# Editing a nanobody against an NfeD family protein

The target was an NfeD family protein from Enterobacteriaceae, possibly a single domain of it.

Target sequence: LLAAWLWWRWLARRVREQKPTDSRLNQRGQQLVGRRLMLDAALVNGRGHMRVGASSWPVCADEDLRAGTHVEVIAVEGITLRIRAV

Starting nanobody binder, numbered sequentially along its chain: DVQLQESGGGSVQAGGSLTLSCTASGLTSGNYYMGWYRQAPGKERELIATISSSGNPNYKDSVQGRFIITRDNTGDNTKSTVTLQMNRLKPEDTAVYYCNTISTRTGKETWGQGTRVTVSS

The two are predicted to dock like this:
């Protein structure tokens, strides 16, 4: 009886502590919101990619930006990071 | 020119809630991101939340799950109101909070004058 009760308590705790189901790629991009970075390649038609750590992220802005521009991530639009010059 | 009016700051005990409001007027055609930044004493100003013209919110990790940004785009396209509901406030949330707008057409920014939020333990 005690062992079954302890198993029940362990199971109830496990279910309540399970990881949120929103650990998708969008959640990884959301961790970049507010981060300031330097653009490592120019944007073409307001789009390009930016290296963040070891990863390359698609980015967009409201106009073309040159490499070397300091930018801030202001939003995640799907898998694309919206950036602004700072 | 875009003009911003902020309201809703004040003092609260830890665990409490506050609501900030920001109304942008003078918006032209096109889309604007609106957002909230804050600057604590001795710290750099940091972005905490943004919201697109279609109502899609984005949050810095430190406020995710506690703060809720919403935007009212009904009616007049020259005005938009953004609300920041701040729940489960902590002393580390003490800062001057600034509303801003960023035109997605031009990248032009407009900043509010700031509203003080103090959270006591």
């Amino acid at each position: 009886l005690l062992a079954a009760w302890l198993w029940w308590r362990w199971l109830a705790r496990r279910v309540r502590e399970q990881k949120p189901t929103d650990s998708r790629l969008n959640q990884r991009g959301q961790q970049l919101v507010g981060r300031r970075l330097m653009l490592d390649a120019a944007l073409v038609n307001g789009r390009g990619h930016m290296r963040v750590g070891a990863s390359s992220w698609p980015v967009c802005a409201d106009e073309d930006l040159r490499a070397g521009t300091h930018v801030e991530v202001i939003a995640v639009e799907g898998i694309t990071l919206r950036i602004r010059a700072v | 020119d875009v003009q911003l009016q902020e309201s809703g700051g004040g003092s609260v005990q830890a665990g409490g809630s506050l609501t900030l409001s920001c109304t942008a007027s003078g918006l032209t055609s096109g889309n604007y991101y609106m957002g909230w930044y804050r600057q604590a004493p001795g710290k750099e100003r940091e972005l905490i939340a943004t919201i697109s013209s279609s109502g899609n919110p984005n949050y810095k990790d430190s406020v995710q799950g506690r703060f809720i940004i919403t935007r009212d785009n009904t009616g007049d396209n020259t005005k938009s109101t953004v609300t920041l509901q701040m729940n489960r406030l902590k002393p580390e949330d003490t800062a001057v909070y600034y509303c801003n707008t960023i035109s997605t057409r031009t990248g032009k920014e407009t900043w509010g004058q700031g509203t003080r939020v103090t959270v006591s333990s």

All structures and changes in binding described here were computed, not measured.

## 1. Tyr33Leu and Tyr59Phe

The first variant combined Tyr33Leu in the binder's CDR1 with Tyr59Phe in CDR2, and was a poorer predicted binder than the starting design. The edits removed an aromatic ring at 33 and a hydroxyl at both positions. Neither design could be placed reliably on the target, so contacts could not explain the difference. The starting design remained the baseline.

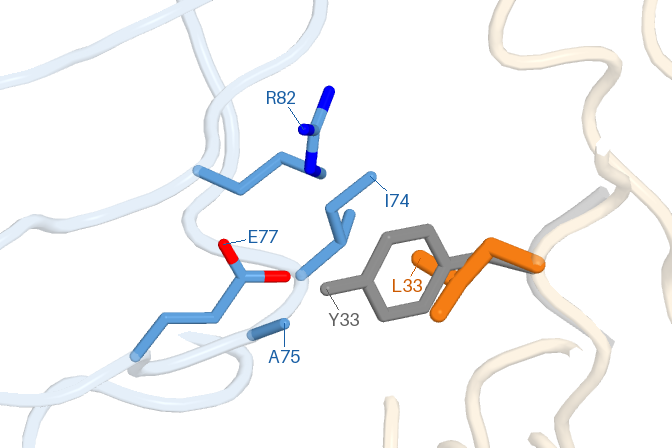
Tyr33Leu near target Ile74, Ala75, Glu77 and Arg82, with the old side chain gray, the new one orange and target residues blue. Each close-up shows one of several predicted models, with close polar atoms joined by dashes; only those that persist from model to model count as bonds in the text.

## 2. Thr104Met and Glu109Asp

Two CDR3 edits, Thr104Met and Glu109Asp, were together predicted to be beneficial. The binder now had a well-defined position on the target. Met104 lay against target Asp62 and Arg82, and Asp109 formed a salt bridge with target Arg84. Methionine reaches farther than threonine, while aspartate holds glutamate's charge on a shorter arm. Either could have helped, and both were carried into the new baseline.

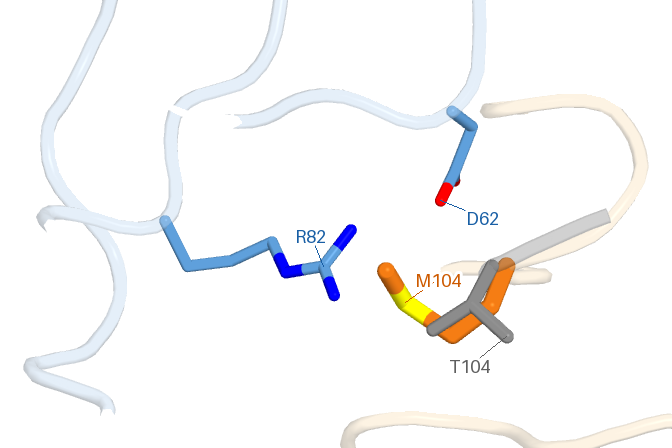
Thr104Met with target Asp62 and Arg82.

## 3. Ile102Met

Ile102Met, in CDR3, was predicted to be roughly neutral. The binder's isoleucine had rested against target Ile74 and Arg84, and methionine did the same. This patch apparently accepted a nonpolar side chain of similar size, branched or not. The baseline kept Ile102.

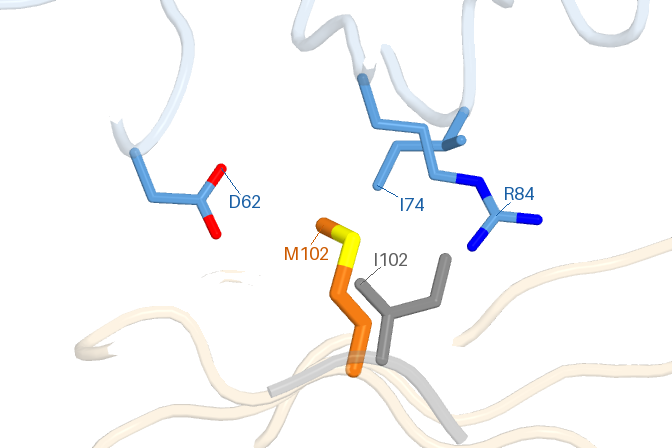
Ile102Met beside target Asp62, Ile74 and Arg84.

## 4. Ser103Leu and Asp109Met

Pairing Ser103Leu with Asp109Met in CDR3 gave a much poorer predicted binder, with no dependable placement on the target. Ser103 had only grazed target Asp62, whereas Asp109 had supplied the salt bridge to target Arg84, which uncharged methionine cannot form. That loss was a plausible cause, but so was leucine's added bulk. Neither edit was kept.

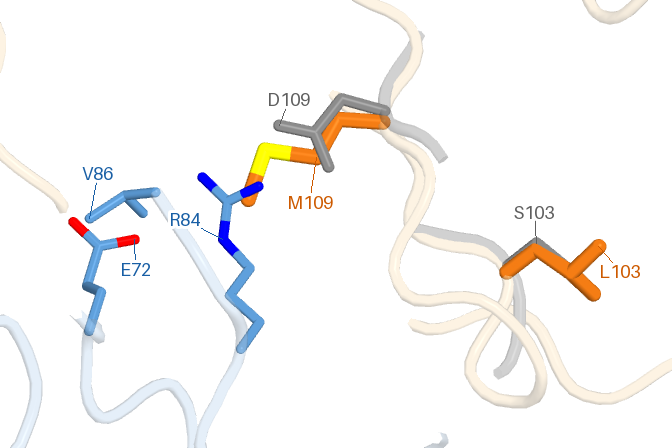
Asp109Met and Ser103Leu overlaid on the baseline pose, with target Glu72, Arg84 and Val86.

## 5. Ser103Asp and Asp109Lys

At the same positions, Ser103Asp and Asp109Lys were predicted to be strongly deleterious, and the binding geometry became uncertain. Lysine would put a positive charge where the binder's aspartate had paired with target Arg84. The new aspartate at 103 would bring a negative charge near target Asp62. Either repulsion might have contributed, and the baseline stood.

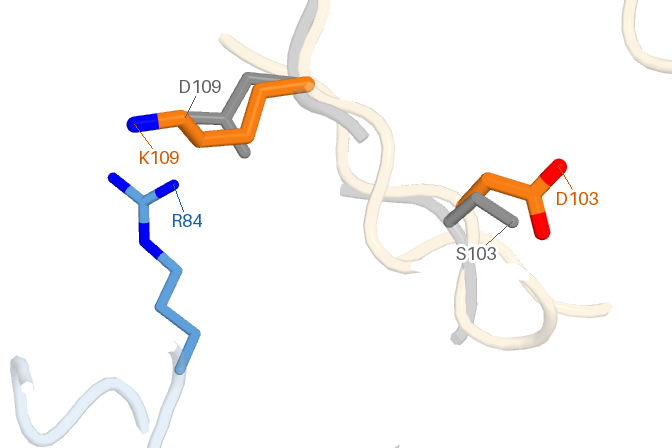
Asp109Lys and Ser103Asp superimposed on the baseline pose, near target Arg84.

## 6. Tyr33Asn and Asp109Ala

The variant carrying Tyr33Asn and Asp109Ala was a far poorer predicted binder and was dropped. In the baseline, the binder's Tyr33 lay against target Ile74 and Ala75 and hydrogen-bonded to Glu77. Asparagine is polar but lacks the ring's surface and reach, while alanine at 109 cannot pair with target Arg84. With both sites altered and no reliable complex, their effects could not be separated.

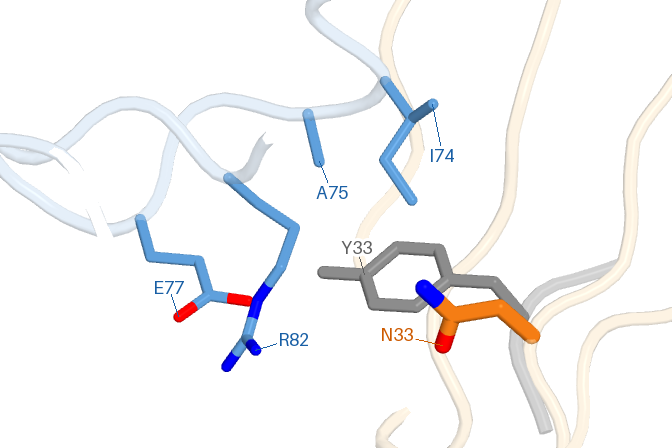
Tyr33Asn overlaid on the baseline pose, with target Ile74, Ala75, Glu77 and Arg82.

## 7. Gly107Ala and Asp109Leu

Gly107Ala with Asp109Leu, both in CDR3, was predicted to be highly deleterious, leaving the binder's position unresolved and the baseline unchanged. Gly107 had only brushed target Asp62, though glycine can permit loop shapes that alanine resists. Leucine removed the charge facing target Arg84. Every variant that gave up this salt bridge had fared badly, which suggested that it mattered, although each carried a second edit.

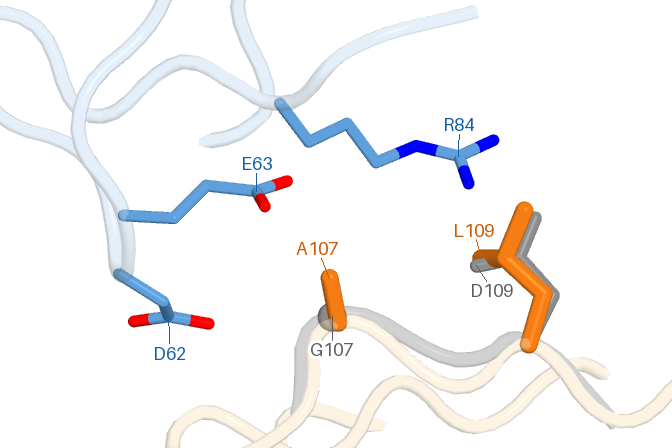
Asp109Leu and Gly107Ala placed on the baseline pose, with target Asp62, Glu63 and Arg84.

## 8. Tyr59Pro

On its own, Tyr59Pro in CDR2 produced a much poorer predicted binder that could not be docked with confidence. The tyrosine's marginal contact with target Gln30 and Val33 hardly explained so large an effect. Proline restricts the backbone and lacks an amide hydrogen, so it may have distorted this part of the binder. Tyr59 was retained.

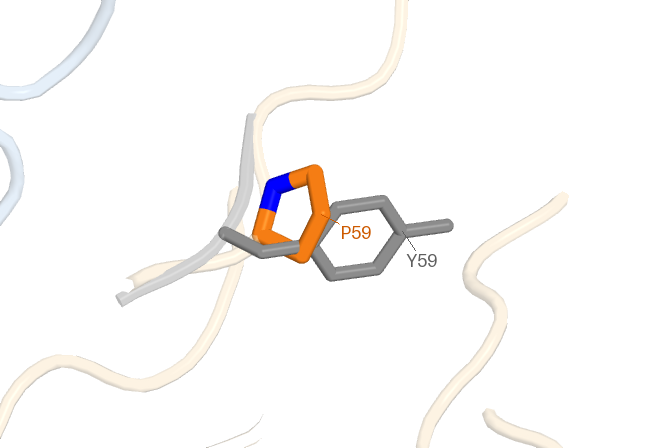
Tyr59Pro overlaid on the baseline pose, with no target residue close enough to be drawn.

## 9. Asn58Arg and Gly107Gln

Asn58Arg in CDR2 and Gly107Gln in CDR3 were jointly predicted to be strongly deleterious. The binder's Asn58 had hydrogen-bonded to target Gln30 and the backbone of Val76 while nestling against Val33 and Ala75. Long, charged arginine would be unlikely to reproduce that fit, and glutamine could have constrained the loop where glycine had skimmed target Asp62. No trustworthy complex emerged to distinguish these possibilities, and both edits were discarded.

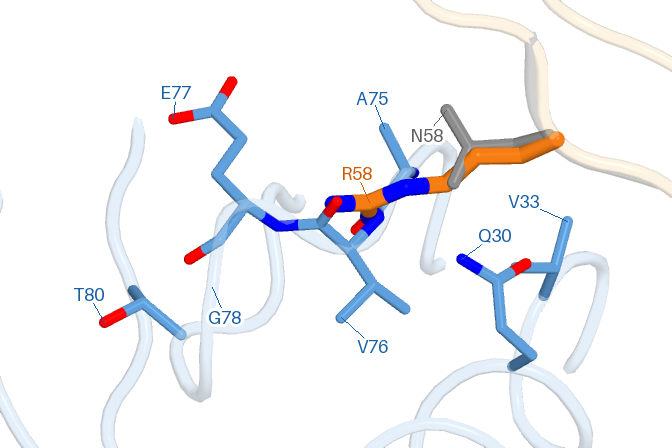
Asn58Arg placed on the baseline pose, among target residues including Gln30, Val33, Ala75 and Val76.

## 10. Thr106Ser

Thr106Ser, a single CDR3 edit, was predicted to be strongly beneficial. Threonine had made no consistent contact with the target, and serine only lightly touched target Glu63 and Ala85. These contacts alone did not account for the size of the gain. Removing threonine's methyl group while keeping a hydroxyl may have let the loop settle more comfortably. This variant became the baseline.

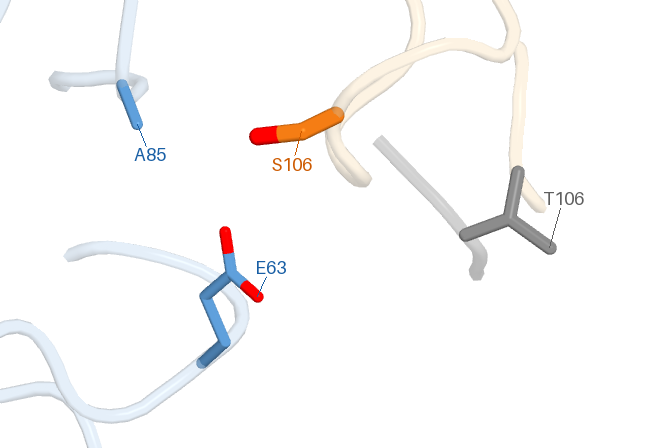
Thr106Ser with target Glu63 and Ala85, the previous binder overlaid on the new pose.

## 11. Ile102Thr and Arg105Tyr

Combining Ile102Thr and Arg105Tyr in CDR3 made a far poorer predicted binder, whose placement was unclear. Threonine offered less nonpolar surface for target Ile74 and Arg84 than isoleucine had. The binder's Arg105 had no persistent partner on the target, but replacing it changed the loop's charge and perhaps its shape. Either edit could have been responsible, and neither was adopted.

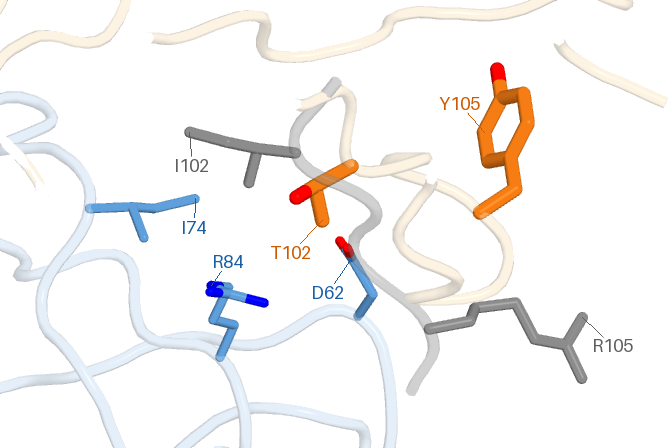
Ile102Thr and Arg105Tyr with target Asp62, Ile74 and Arg84.

## 12. Tyr33Ser and Ser103Val

Tyr33Ser together with Ser103Val was predicted to be severely deleterious, and no convincing complex was obtained. Serine at 33 was probably too short to cover target Ile74 and Ala75 or reach Glu77 as tyrosine had. In this baseline, the binder's Ser103 made a backbone hydrogen bond to target Arg84. Valine has the same backbone groups, but its branched side chain might have hindered their approach. The baseline was unchanged.

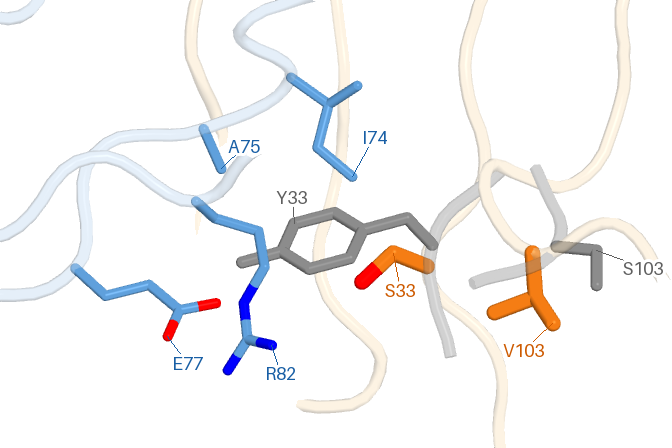
Tyr33Ser and Ser103Val superimposed on the baseline pose, with target Ile74, Ala75, Glu77 and Arg82.

## 13. Ser103Asp

Tested alone, Ser103Asp gave a much poorer predicted binder and was set aside. The backbone hydrogen bond to target Arg84 disappeared, and aspartate found no lasting contact in its place. A side chain can thus matter even when the contact runs through the backbone, here perhaps through added size or charge. This also meant that variant 5 could not be blamed simply on its lysine.

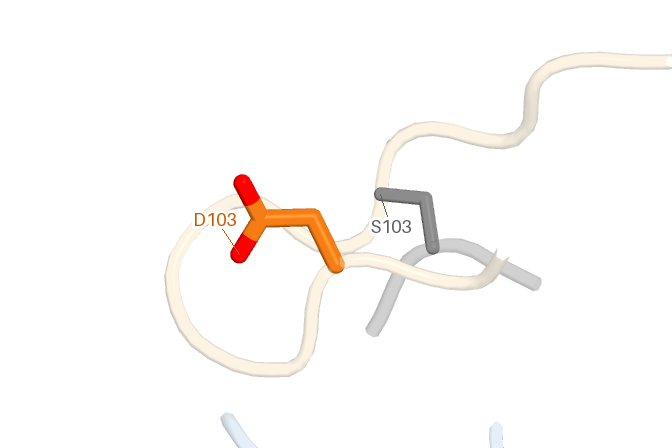
Ser103Asp, with no target residue near enough to be drawn.

## 14. Ser53Lys and Ser103Ala

Ser53Lys in CDR2 and Ser103Ala in CDR3 yielded a better predicted binder, and both entered the baseline. Position 53 did not engage the target consistently before or after. Ala103 preserved the backbone hydrogen bond to target Arg84, so serine's hydroxyl was not needed for it.

Nearby, the binder's Met104 gained contact with target Arg84, and its Arg105 with target Asp62. Meanwhile, target Arg36 lost a salt bridge to binder Glu44 and a backbone hydrogen bond with binder Arg45. A closer CDR3 fit may have outweighed those losses, but neither edit could be credited alone.

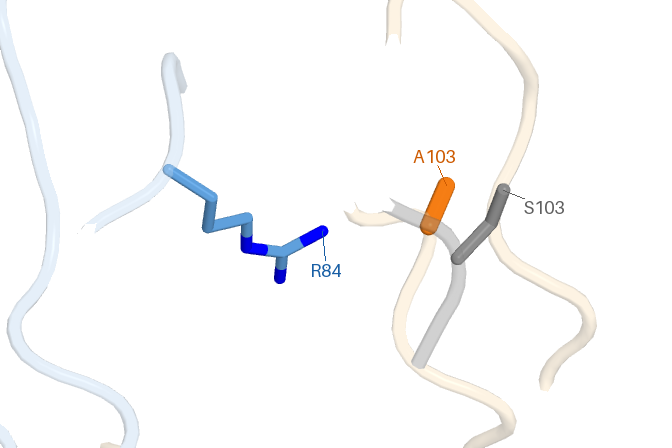
Ser103Ala beside target Arg84, with the previous binder overlaid on the new pose.

## 15. Tyr33His and Ala103Thr

Tyr33His plus Ala103Thr was predicted to be strongly deleterious. Of the binder tyrosine's contacts with target Ile74, Ala75, Glu77 and Arg82, the smaller histidine ring kept only Ile74. Thr103 merely grazed target Arg84, without the backbone hydrogen bond, and binder Met104 lost its hold on target Ile74, Arg82 and Arg84. A shorter reach at 33 and crowding at 103 could both have loosened the interface. The baseline stayed as it was.

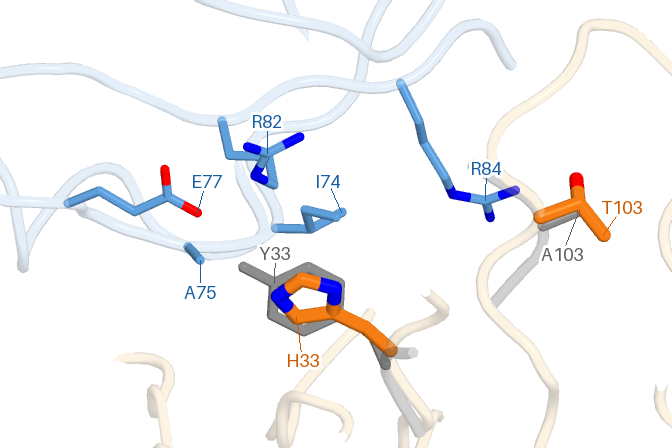
Tyr33His and Ala103Thr with target Ile74, Ala75, Glu77, Arg82 and Arg84.

## 16. Asn58Met

With Asn58Met as its only edit, this variant was a far poorer predicted binder. Methionine still lay against target Gln30, Val33, Ala75 and Val76, but the hydrogen bonds to Gln30 and the Val76 backbone were gone. Binder Arg105 also stopped resting against target Asp62. Filling the site was apparently no substitute for a compact amide matched to its polar groups, so Asn58 stayed.

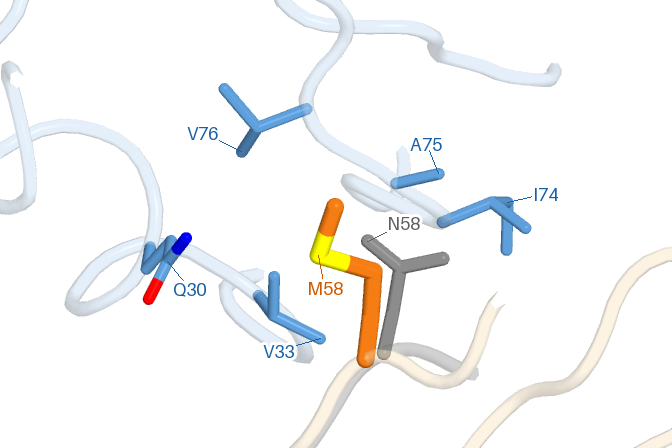
Asn58Met among target Gln30, Val33, Ile74, Ala75 and Val76.

## 17. Ile102Trp and Arg105Tyr

The pair Ile102Trp and Arg105Tyr was predicted to be highly deleterious and left the binding mode undetermined. Tryptophan may have been too large for isoleucine's place against target Ile74 and Arg84. The binder's Arg105 had by now been lying against target Asp62 and hydrogen-bonding to its backbone, which tyrosine might have disrupted. Since Arg105Tyr also appeared in variant 11, it could have explained both results. Neither edit was carried forward.

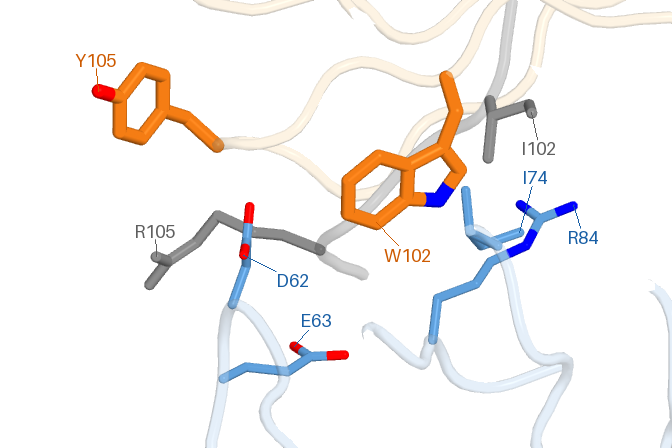
Ile102Trp and Arg105Tyr overlaid on the baseline pose, with target Asp62, Glu63, Ile74 and Arg84.

## 18. Thr50Ser and Ile102Phe

Thr50Ser in CDR2 with Ile102Phe in CDR3 resulted in a much poorer predicted binder and was not kept. Ser50 preserved the hydrogen bond to the backbone of target Ile74 but lost threonine's nonpolar contact with that residue. Phe102 still met target Ile74 and Arg84.

Elsewhere, binder Ala103 lost its backbone hydrogen bond to target Arg84, Met104 left target Asp62, and Leu47 left target Glu72. The bonds to target Arg36 returned and binder Gly107 gained a backbone hydrogen bond to target Asp62, evidently without compensating. The larger ring, the missing methyl group or both may have shifted the binder.

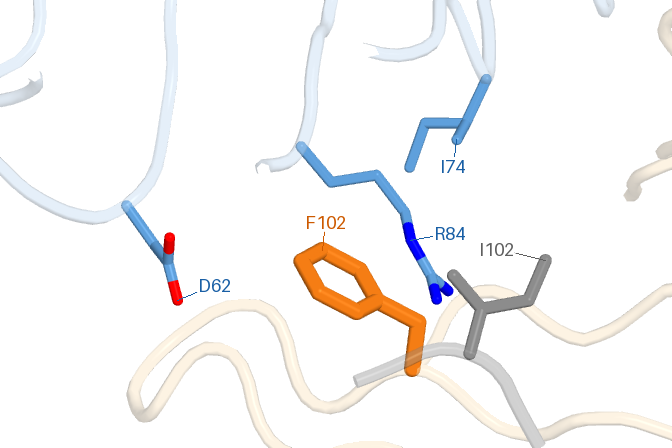
Ile102Phe with target Asp62, Ile74 and Arg84.

## What this target wants from a binder

Variant 14 was the best design overall, a far better predicted binder than the start, with a confidently modelled interface. It carried Ser53Lys, Ser103Ala, Thr104Met, Thr106Ser and Glu109Asp.

Final sequence: DVQLQESGGGSVQAGGSLTLSCTASGLTSGNYYMGWYRQAPGKERELIATISKSGNPNYKDSVQGRFIITRDNTGDNTKSTVTLQMNRLKPEDTAVYYCNTIAMRSGKDTWGQGTRVTVSS

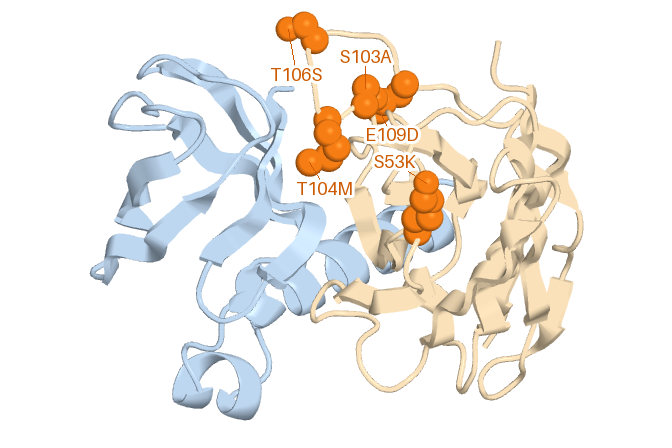
The final complex, with the target pale blue, the binder pale orange and side chains that differ from the start as orange spheres.

The predictions favored a binder that covered target Ile74 and Arg84 and surrounded them with well-placed polar contacts. In CDR3, that meant a medium-sized nonpolar residue at 102, either isoleucine or methionine, and a small one at 103 that preserved the backbone hydrogen bond to Arg84. Flexible Met104 spanned target Asp62, Ile74, Arg82 and Arg84, and acidic Asp109 paired with Arg84. Arg105 engaged target Asp62. Serine was strongly preferred to threonine at 106, and in the final model it hydrogen-bonded to target Glu63.

Outside CDR3, the predictions favored Tyr33, whose ring and hydroxyl together reached target Ile74, Ala75, Arg82 and Glu77. They also favored the small amide of Asn58 for target Gln30 and the Val76 backbone. Thr50 offered both a hydrogen bond and nonpolar contact to target Ile74. The unedited framework contributed too: Tyr37 hydrogen-bonded to target Glu72 and Arg84, Leu47 lay against target Gly34, Glu72 and Ile74, and Asp61 met target Gln31.

The clearest things to avoid, each predicted to be deleterious alone, were methionine at 58, proline at 59 and aspartate at 103. Evidence from paired edits was less certain, but argued against shrinking Tyr33, removing the negative charge at 109, enlarging 103, placing aromatic rings at 102 or 105, and replacing Gly107.